Nanobody designs against a TerB family tellurite resistance protein

A lone phenylalanine, on a loop near the start of the chain, is the only aromatic residue in this site on a bacterial TerB family tellurite resistance protein. Most of the site is helical, mixing aliphatic side chains with polar and charged ones. All structures and binding outcomes here are computed, and none has been measured.

Target sequence: MAFSESAHRLKEMINKAIEDHKITRDEYDQIIHIATEDGHIDPQERALLAQLQDMIEDRSVRFTAK

Starting nanobody (VHH), 123 residues: QVQLVESGGGLVQAGGSLRLSCAASGRTSSIVAMAWFRQAPGKEREFVAAVYRGGSTEYADSVKGRFTISRDNAKNTVFLQMNSLKPEDTAVYYCAAMKLISDYSDESEYDYWGQGTQVTVSS

Folding the sequences together gives this model.
């Protein structure tokens, strides 16, 4: 299944944000904003967000102040 | 580099069970997800199941309820428990690993692949 244009943007944004295994609150909020800008999250975006959340929960990506 | 080695394949009667293992070695800390794909003779390789680094899982509709993917606490080995096997499950099963968050069901997004293990389900 080919990624939608919005899912492609989200994938790139997430991977850039977590490149150093850290994510700021601002980056996370921007990611959520992009995913929800149409008022819903499509299945591809949901799967990408699930992967990000999984890495945050197991601490392979950590929130940082800046 | 990451190396993936599958094991546990074999011949089993319909309704039986098998457990596949995939041992990962090398730079495994960069892997965000591991998955199983399968390829039957004359068909395209298809997604079977994936497990994310933190333990969450995804399944193809055709195997939901029958197959379970899991990984050990060290996260270097992934398993596929296959129950209620059908002749249609006959295939070479491949372990794969993905370095970047992406489409878990798209084989082109996986960076590392094992050589495969044959599973044959007789009627």
């Amino acid at each position: 299944m080919a990624f939608s244009e919005s899912a492609h943007r989200l994938k790139e944004m997430i991977n850039k944000a977590i490149e150093d295994h850290k994510i700021t609150r601002d980056e996370y909020d921007q990611i959520i904003h992009i995913a929800t800008e149409d008022g819903h999250i499509d299945p591809q975006e949901r799967a990408l967000l699930a992967q990000l959340q999984d890495m945050i929960e197991d601490r392979s990506v950590r929130f940082t102040a800046k | 580099q990451v190396q993936l080695v599958e094991s546990g394949g074999g011949l089993v009667q319909a309704g039986g069970s098998l457990r596949l293992s995939c041992a990962a070695s090398g730079r495994t800390s960069s892997i965000v997800a591991m998955a199983w794909f399968r390829q039957a003779p004359g068909k395209e390789r298809e997604f079977v199941a994936a497990v994310y680094r933190g333990g969450s899982t995804e399944y193809a509709d055709s195997v939901k309820g029958r197959f379970t993917i899991s990984r050990d606490n060290a996260k270097n080995t992934v398993f596929l428990q296959m129950n209620s096997l059908k002749p249609e499950d006959t295939a070479v099963y491949y372990c794969a690993a993905m370095k970047l968050i992406s489409d878990y069901s798209d084989e082109s997004e996986y960076d590392y692949w094992g050589q495969g293990t044959q599973v044959t389900v007789s009627s």

Residues are numbered sequentially along each chain, not by an antibody scheme. Every mutation is in the nanobody, and each design is made from and compared with the working design, the best so far, which is initially the starting nanobody.

1. With M98F and I101A in CDR3, the nanobody is predicted to bind more weakly. Met98 only grazes target Gln51, whereas Ile101 packs against target Ile18, Leu48, Gln51, Leu52 and Met55 and makes a backbone hydrogen bond to Asn15. The variant has no reliable pose. Alanine probably leaves this hydrophobic patch underfilled, though Phe98 may also contribute.

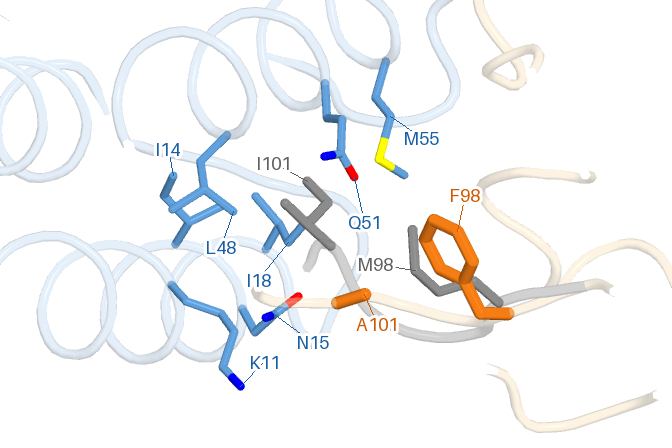
I101A and M98F laid onto the earlier pose near target Ile18, Leu48 and Gln51, with old side chains gray, new ones orange and target residues blue. Each close-up shows one of several predicted models, with close polar atoms joined by dashes; the text counts only contacts that most of the models share.

2. S56H in CDR2 and L100E in CDR3 together are predicted to strengthen binding. Ser56 hydrogen-bonds to target Asp54, and His56 keeps a link through a backbone hydrogen bond. Glu100 makes less contact with target Asn15 than leucine does, while the nanobody's Ser102 gains packing against target Lys11. Neither mutation can be credited alone, and both enter the working design.

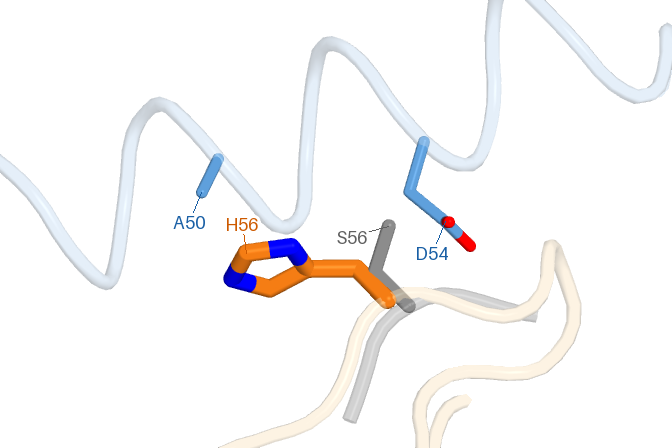
S56H with target Ala50 and Asp54.

3. Y52G in CDR2 and D103S in CDR3 lower predicted affinity. Tyr52 lies against target Ala50, Gln51 and Asp54, but glycine makes no steady contact, and the nanobody's Gly54 and Gly55 lose their backbone hydrogen bonds to Asp54. Nanobody Tyr104 shifts from target Ala47 to Gln51. Ser103 still touches target Phe3, as aspartate does, so the missing ring is the likelier cause.

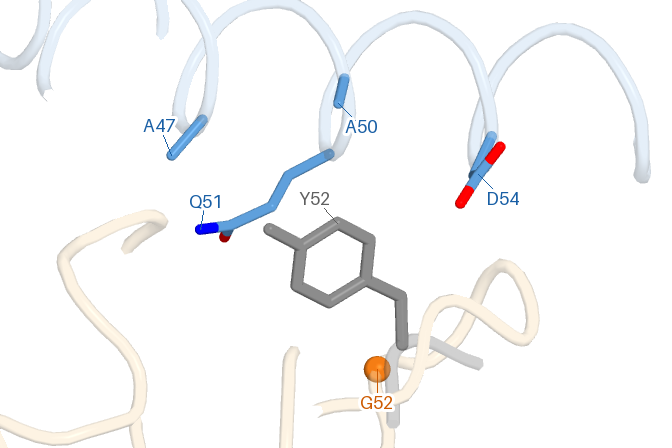
Y52G with target Ala50, Gln51 and Asp54.

4. G55R in CDR2, paired with E100Q, is predicted to stabilize the complex. Arg55 gives up glycine's backbone hydrogen bond and only brushes target Asp54, but the nanobody's Arg53 gains such a bond. Gln100 restores packing on target Asn15, while Ser102 loses its contact with target Lys11. Extra positive charge may suit this acidic stretch of the target, although the contacts give no clear explanation. Both mutations are carried forward.

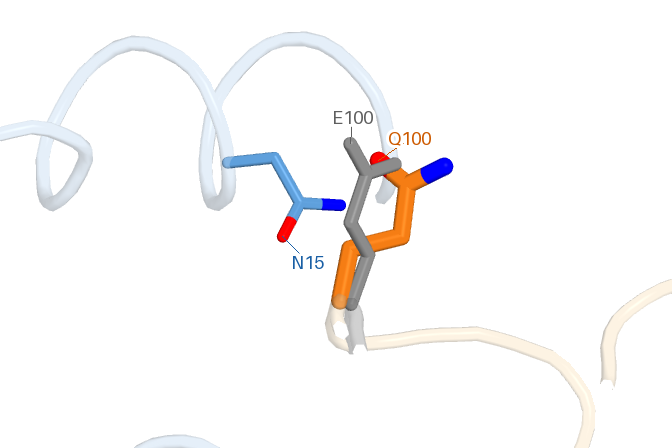
E100Q with target Asn15.

5. Combining V32L in CDR1 with R53F in CDR2 is predicted to weaken binding greatly. Val32 rests on target Met55. Arg53 makes a salt bridge with target Asp58, a backbone hydrogen bond to Asp54 and contact with Ser60. Phenylalanine cannot supply that charge, but the model fails to place the variant with confidence, and either mutation could be responsible.

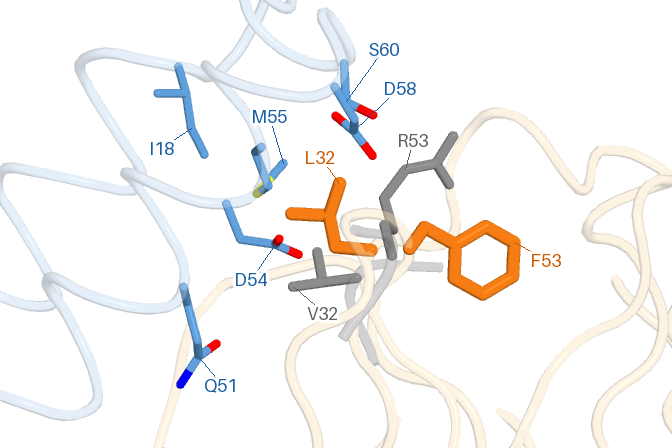
R53F and V32L with target Asp54, Met55, Asp58 and Ser60.

6. V32L alone is predicted to destabilize the complex severely. Valine's contact with target Met55 gives way to an uncertain pose, suggesting little room for a longer side chain. This mutation is enough to account for design 5, leaving the effect of R53F unknown.

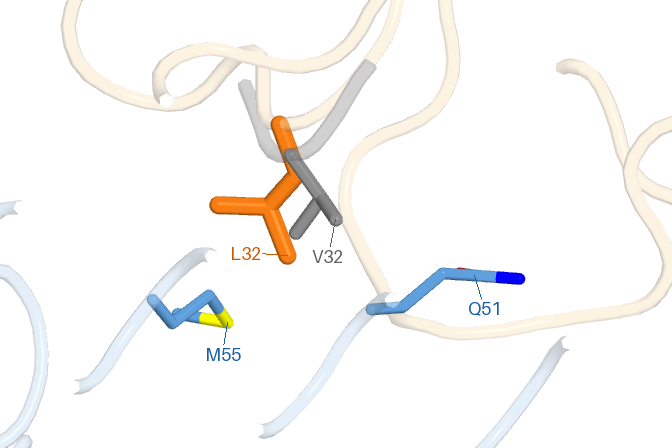
V32L with target Gln51 and Met55.

7. With H56S and Q100L, predicted affinity is much lower. His56 hydrogen-bonds to target Asp54 and Gln100 packs on target Asn15, and no dependable pose remains after their replacement. Serine and leucine make similar contacts in the starting nanobody, so the size of the loss is unexplained. It may depend on Arg55, the only remaining difference from the start.

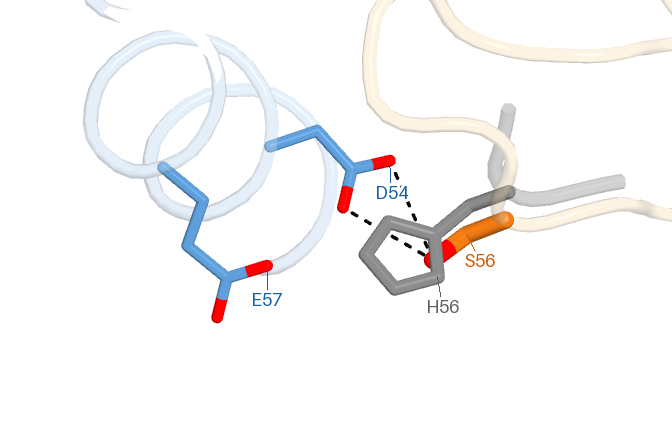
H56S with target Asp54 and Glu57.

8. I101E and E109D, both in CDR3, are predicted to weaken binding sharply. Ile101, which in the working design also reaches target Ile14, sits among mostly nonpolar side chains, where burying a carboxylate would be costly. Aspartate also shortens the reach of Glu109, which forms a salt bridge with target Lys11. The variant's placement is uncertain, and the two effects cannot be separated.

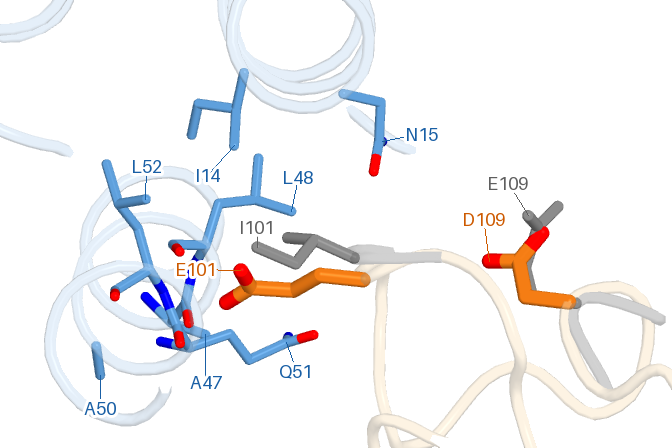
I101E and E109D laid onto the earlier pose near target Ile14, Leu48 and Leu52.

9. The design carrying Y52N and I101V is predicted to bind far more weakly. Asparagine lacks the broad ring that Tyr52 lays over target Ala50, Gln51 and Asp54, and valine offers the hydrophobic patch one carbon less than isoleucine. Either loss of packing could explain why no convincing pose emerges.

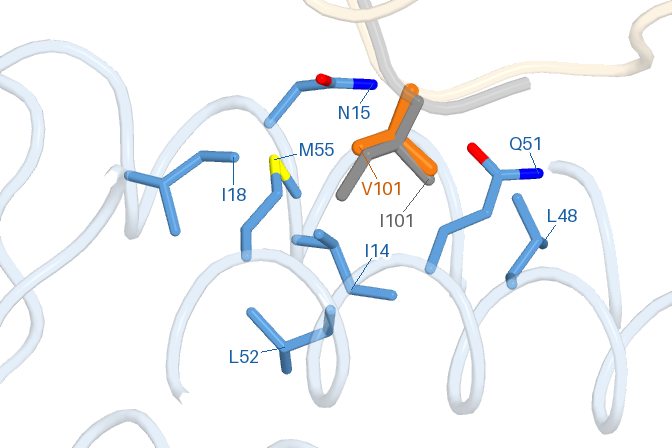
I101V with target Ile14, Ile18, Leu48 and Leu52.

10. I101S together with S102Y brings a large drop in predicted affinity. Serine is small and polar for the patch that Ile101 fills. Tyrosine adds bulk next door, where Ser102 makes a backbone hydrogen bond to target Gln51. Without a trustworthy pose, neither change can be singled out.

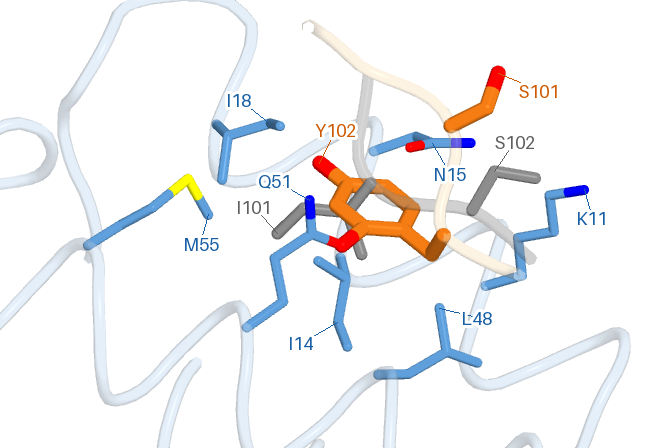
S102Y and I101S with target Lys11, Ile18, Leu48 and Gln51.

11. G54A in CDR2 is predicted to strengthen binding greatly. Alanine keeps glycine's backbone hydrogen bond to target Asp54 and adds packing against Asp54 and Glu57. The nanobody's Arg53 trades its backbone bond to Asp54 for packing on target Met55 and a hydrogen bond to Ser60, and Val32 gains contact with target Gln51. The methyl group plausibly fills a small gap and steadies the loop. This becomes the working design.

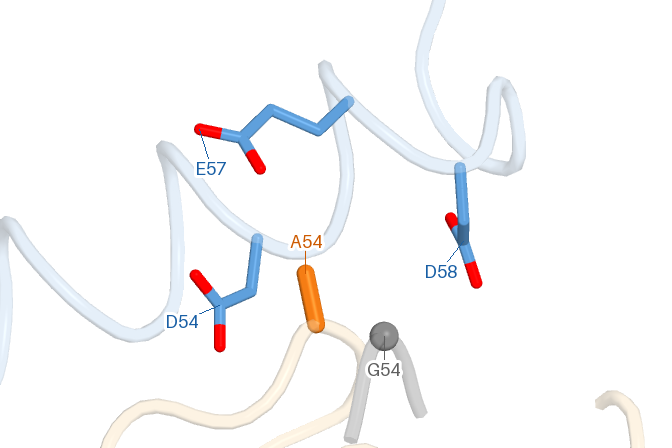
G54A with target Asp54, Glu57 and Asp58.

12. A54S with I101L is predicted to destabilize the complex greatly. Serine adds a hydroxyl where Ala54 fits against target Asp54 and Glu57. Leucine matches Ile101 in size but branches differently within the hydrophobic patch. The pose becomes unreliable, suggesting that at least one of these positions is sensitive to fine details of the side chain.

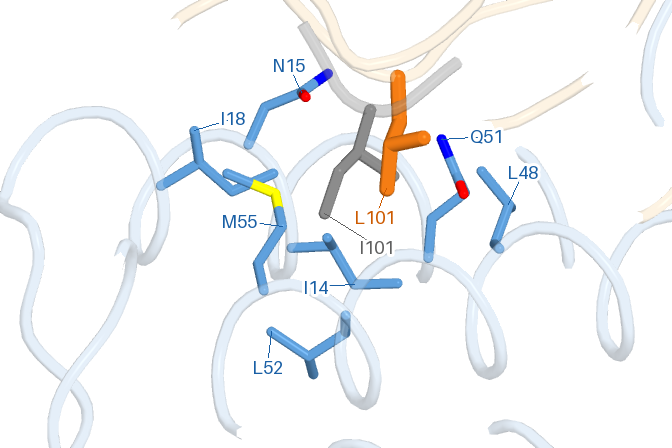
I101L with target Ile14, Ile18, Leu48 and Met55.

13. For Y52S, predicted affinity is far lower. Serine keeps a hydroxyl but lacks the ring that covers target Ala50, Gln51 and Asp54, and the model cannot settle on a pose. As with the glycine and asparagine designs, the result points to a need for a large, flat side chain.

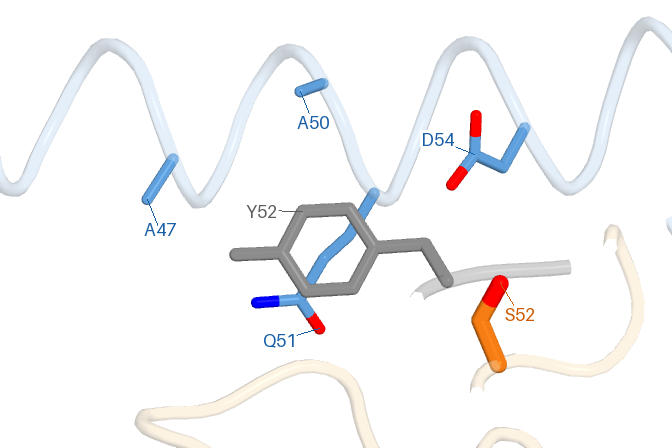
Y52S with target Ala50, Gln51 and Asp54.

14. S102M is predicted to weaken binding considerably. Ser102 holds target Gln51 through a backbone hydrogen bond, which methionine could in principle keep, yet the variant has no credible pose. A bulky residue may crowd the interface or reshape CDR3, which would also fit the tyrosine in design 10.

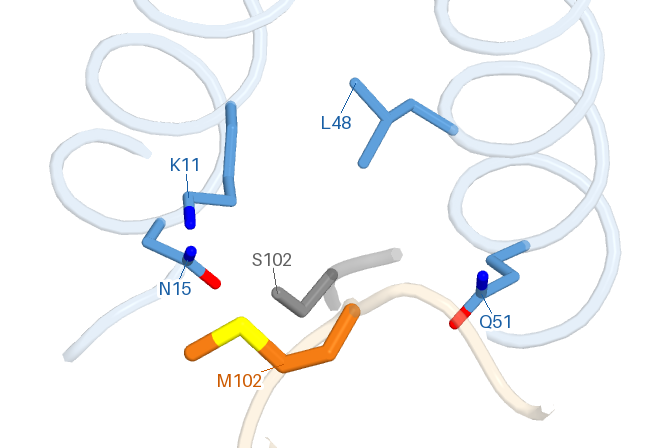
S102M with target Lys11, Asn15 and Gln51.

15. With I101T, the nanobody is predicted to bind much more weakly. Threonine retains the backbone hydrogen bond to target Asn15 and packing on Ile14 and Gln51, but loses Ile18, Leu48, Leu52 and Met55. The nanobody's Val32 and Arg53 also leave Met55, and Arg53 swaps its hydrogen bond to target Ser60 for a backbone bond to Asp54. Ser102 gains packing and a hydrogen bond with target Lys11. These polar gains apparently cannot replace the hydrophobic contact.

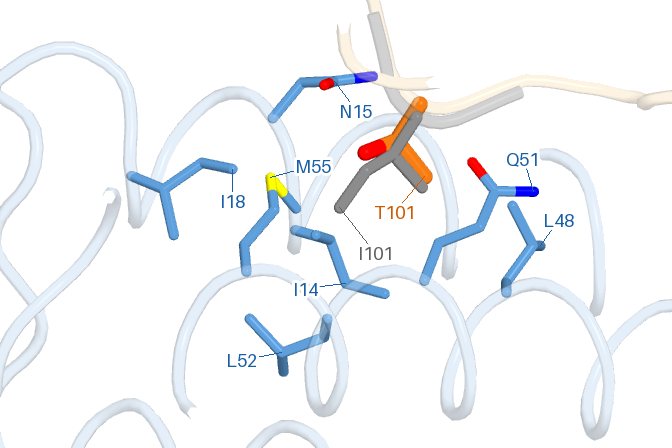
I101T with target Ile14, Ile18, Leu48, Leu52 and Met55.

16. Y104L in CDR3 is predicted to destabilize the complex markedly. Tyr104 packs against target Ala47, while leucine leaves the pose in doubt. That modest contact hardly explains so large a loss, and the ring may also support the loop's shape.

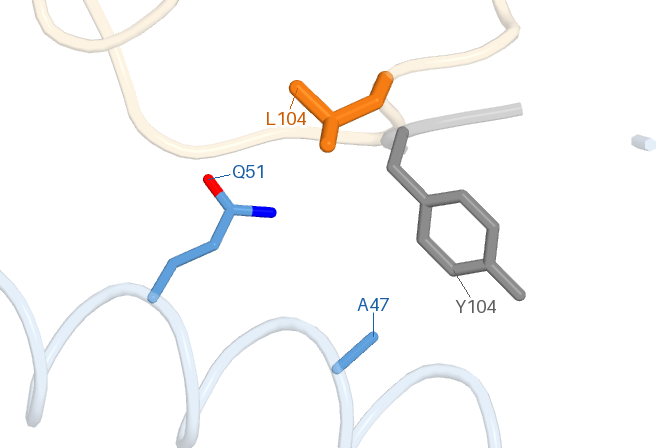
Y104L with target Ala47 and Gln51.

17. Predicted affinity falls steeply with I101R. Arginine brings a long, charged side chain to the spot where isoleucine nestles among target Ile14, Ile18, Leu48, Leu52 and Met55, and no well-defined pose results. The patch appears to favor a closely fitting hydrocarbon, consistent with the other substitutions here.

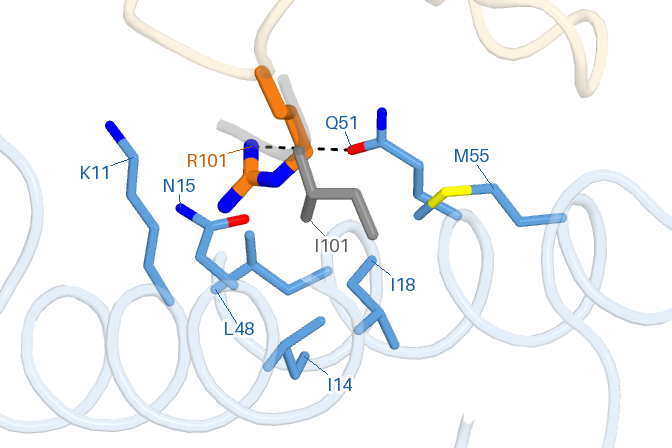
I101R with target Ile14, Ile18, Leu48 and Met55.

18. M98E is predicted to weaken binding by a wide margin. Met98 makes only glancing contact with target Gln51, so the interface does not explain the glutamate variant's uncertain pose. Methionine may help organize CDR3, a role that could also be disturbed by the phenylalanine in design 1.

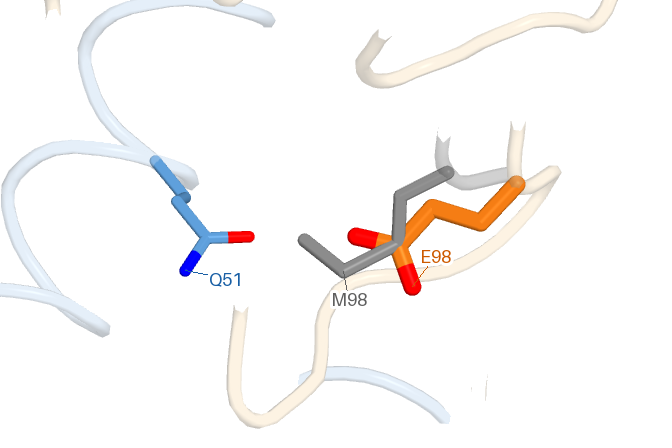
M98E with target Gln51.

Design 11 is the best overall. It differs from the start by G54A, G55R, S56H and L100Q, has a confidently modelled interface, and is predicted to bind far more tightly than the starting nanobody.

Final sequence: QVQLVESGGGLVQAGGSLRLSCAASGRTSSIVAMAWFRQAPGKEREFVAAVYRARHTEYADSVKGRFTISRDNAKNTVFLQMNSLKPEDTAVYYCAAMKQISDYSDESEYDYWGQGTQVTVSS

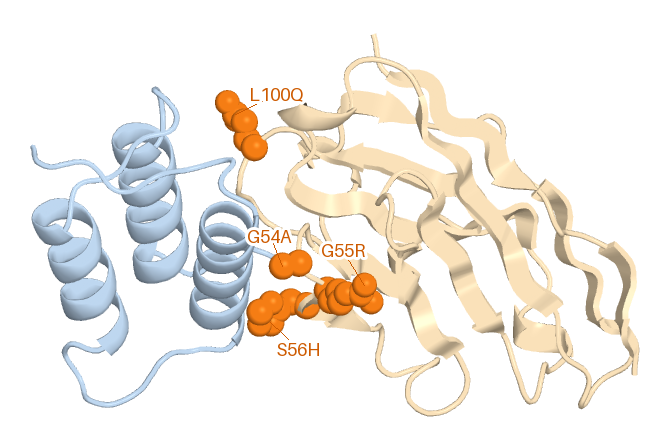
The whole final complex, with the target pale blue, the nanobody pale orange and side chains that differ from the start as orange spheres.

Against this target, the predictions favor isoleucine at nanobody position 101, filling the patch formed by target Ile14, Ile18, Leu48, Leu52 and Met55 while hydrogen-bonding through the backbone to Asn15. Polar or charged replacements are best avoided, and even valine and leucine, tried only alongside other mutations, appear in designs with much lower predicted affinity.

CDR2 carries the other main part of the modelled interface, around target Asp54. The favored arrangement has an aromatic ring at nanobody position 52, alanine's methyl at 54 and histidine at 56 for hydrogen bonding, with Arg53 forming a salt bridge to target Asp58. His56, Arg55 and Gln100 each arrive in a pair of mutations, so their individual value is uncertain.

Elsewhere in the nanobody, the predictions favor compact side chains at Val32 and Ser102, the ring of Tyr104 against target Ala47, and methionine at 98 despite its slight contact. They argue against added bulk at 32 or 102, removing the ring at 52 or 104, and a negative charge at 98.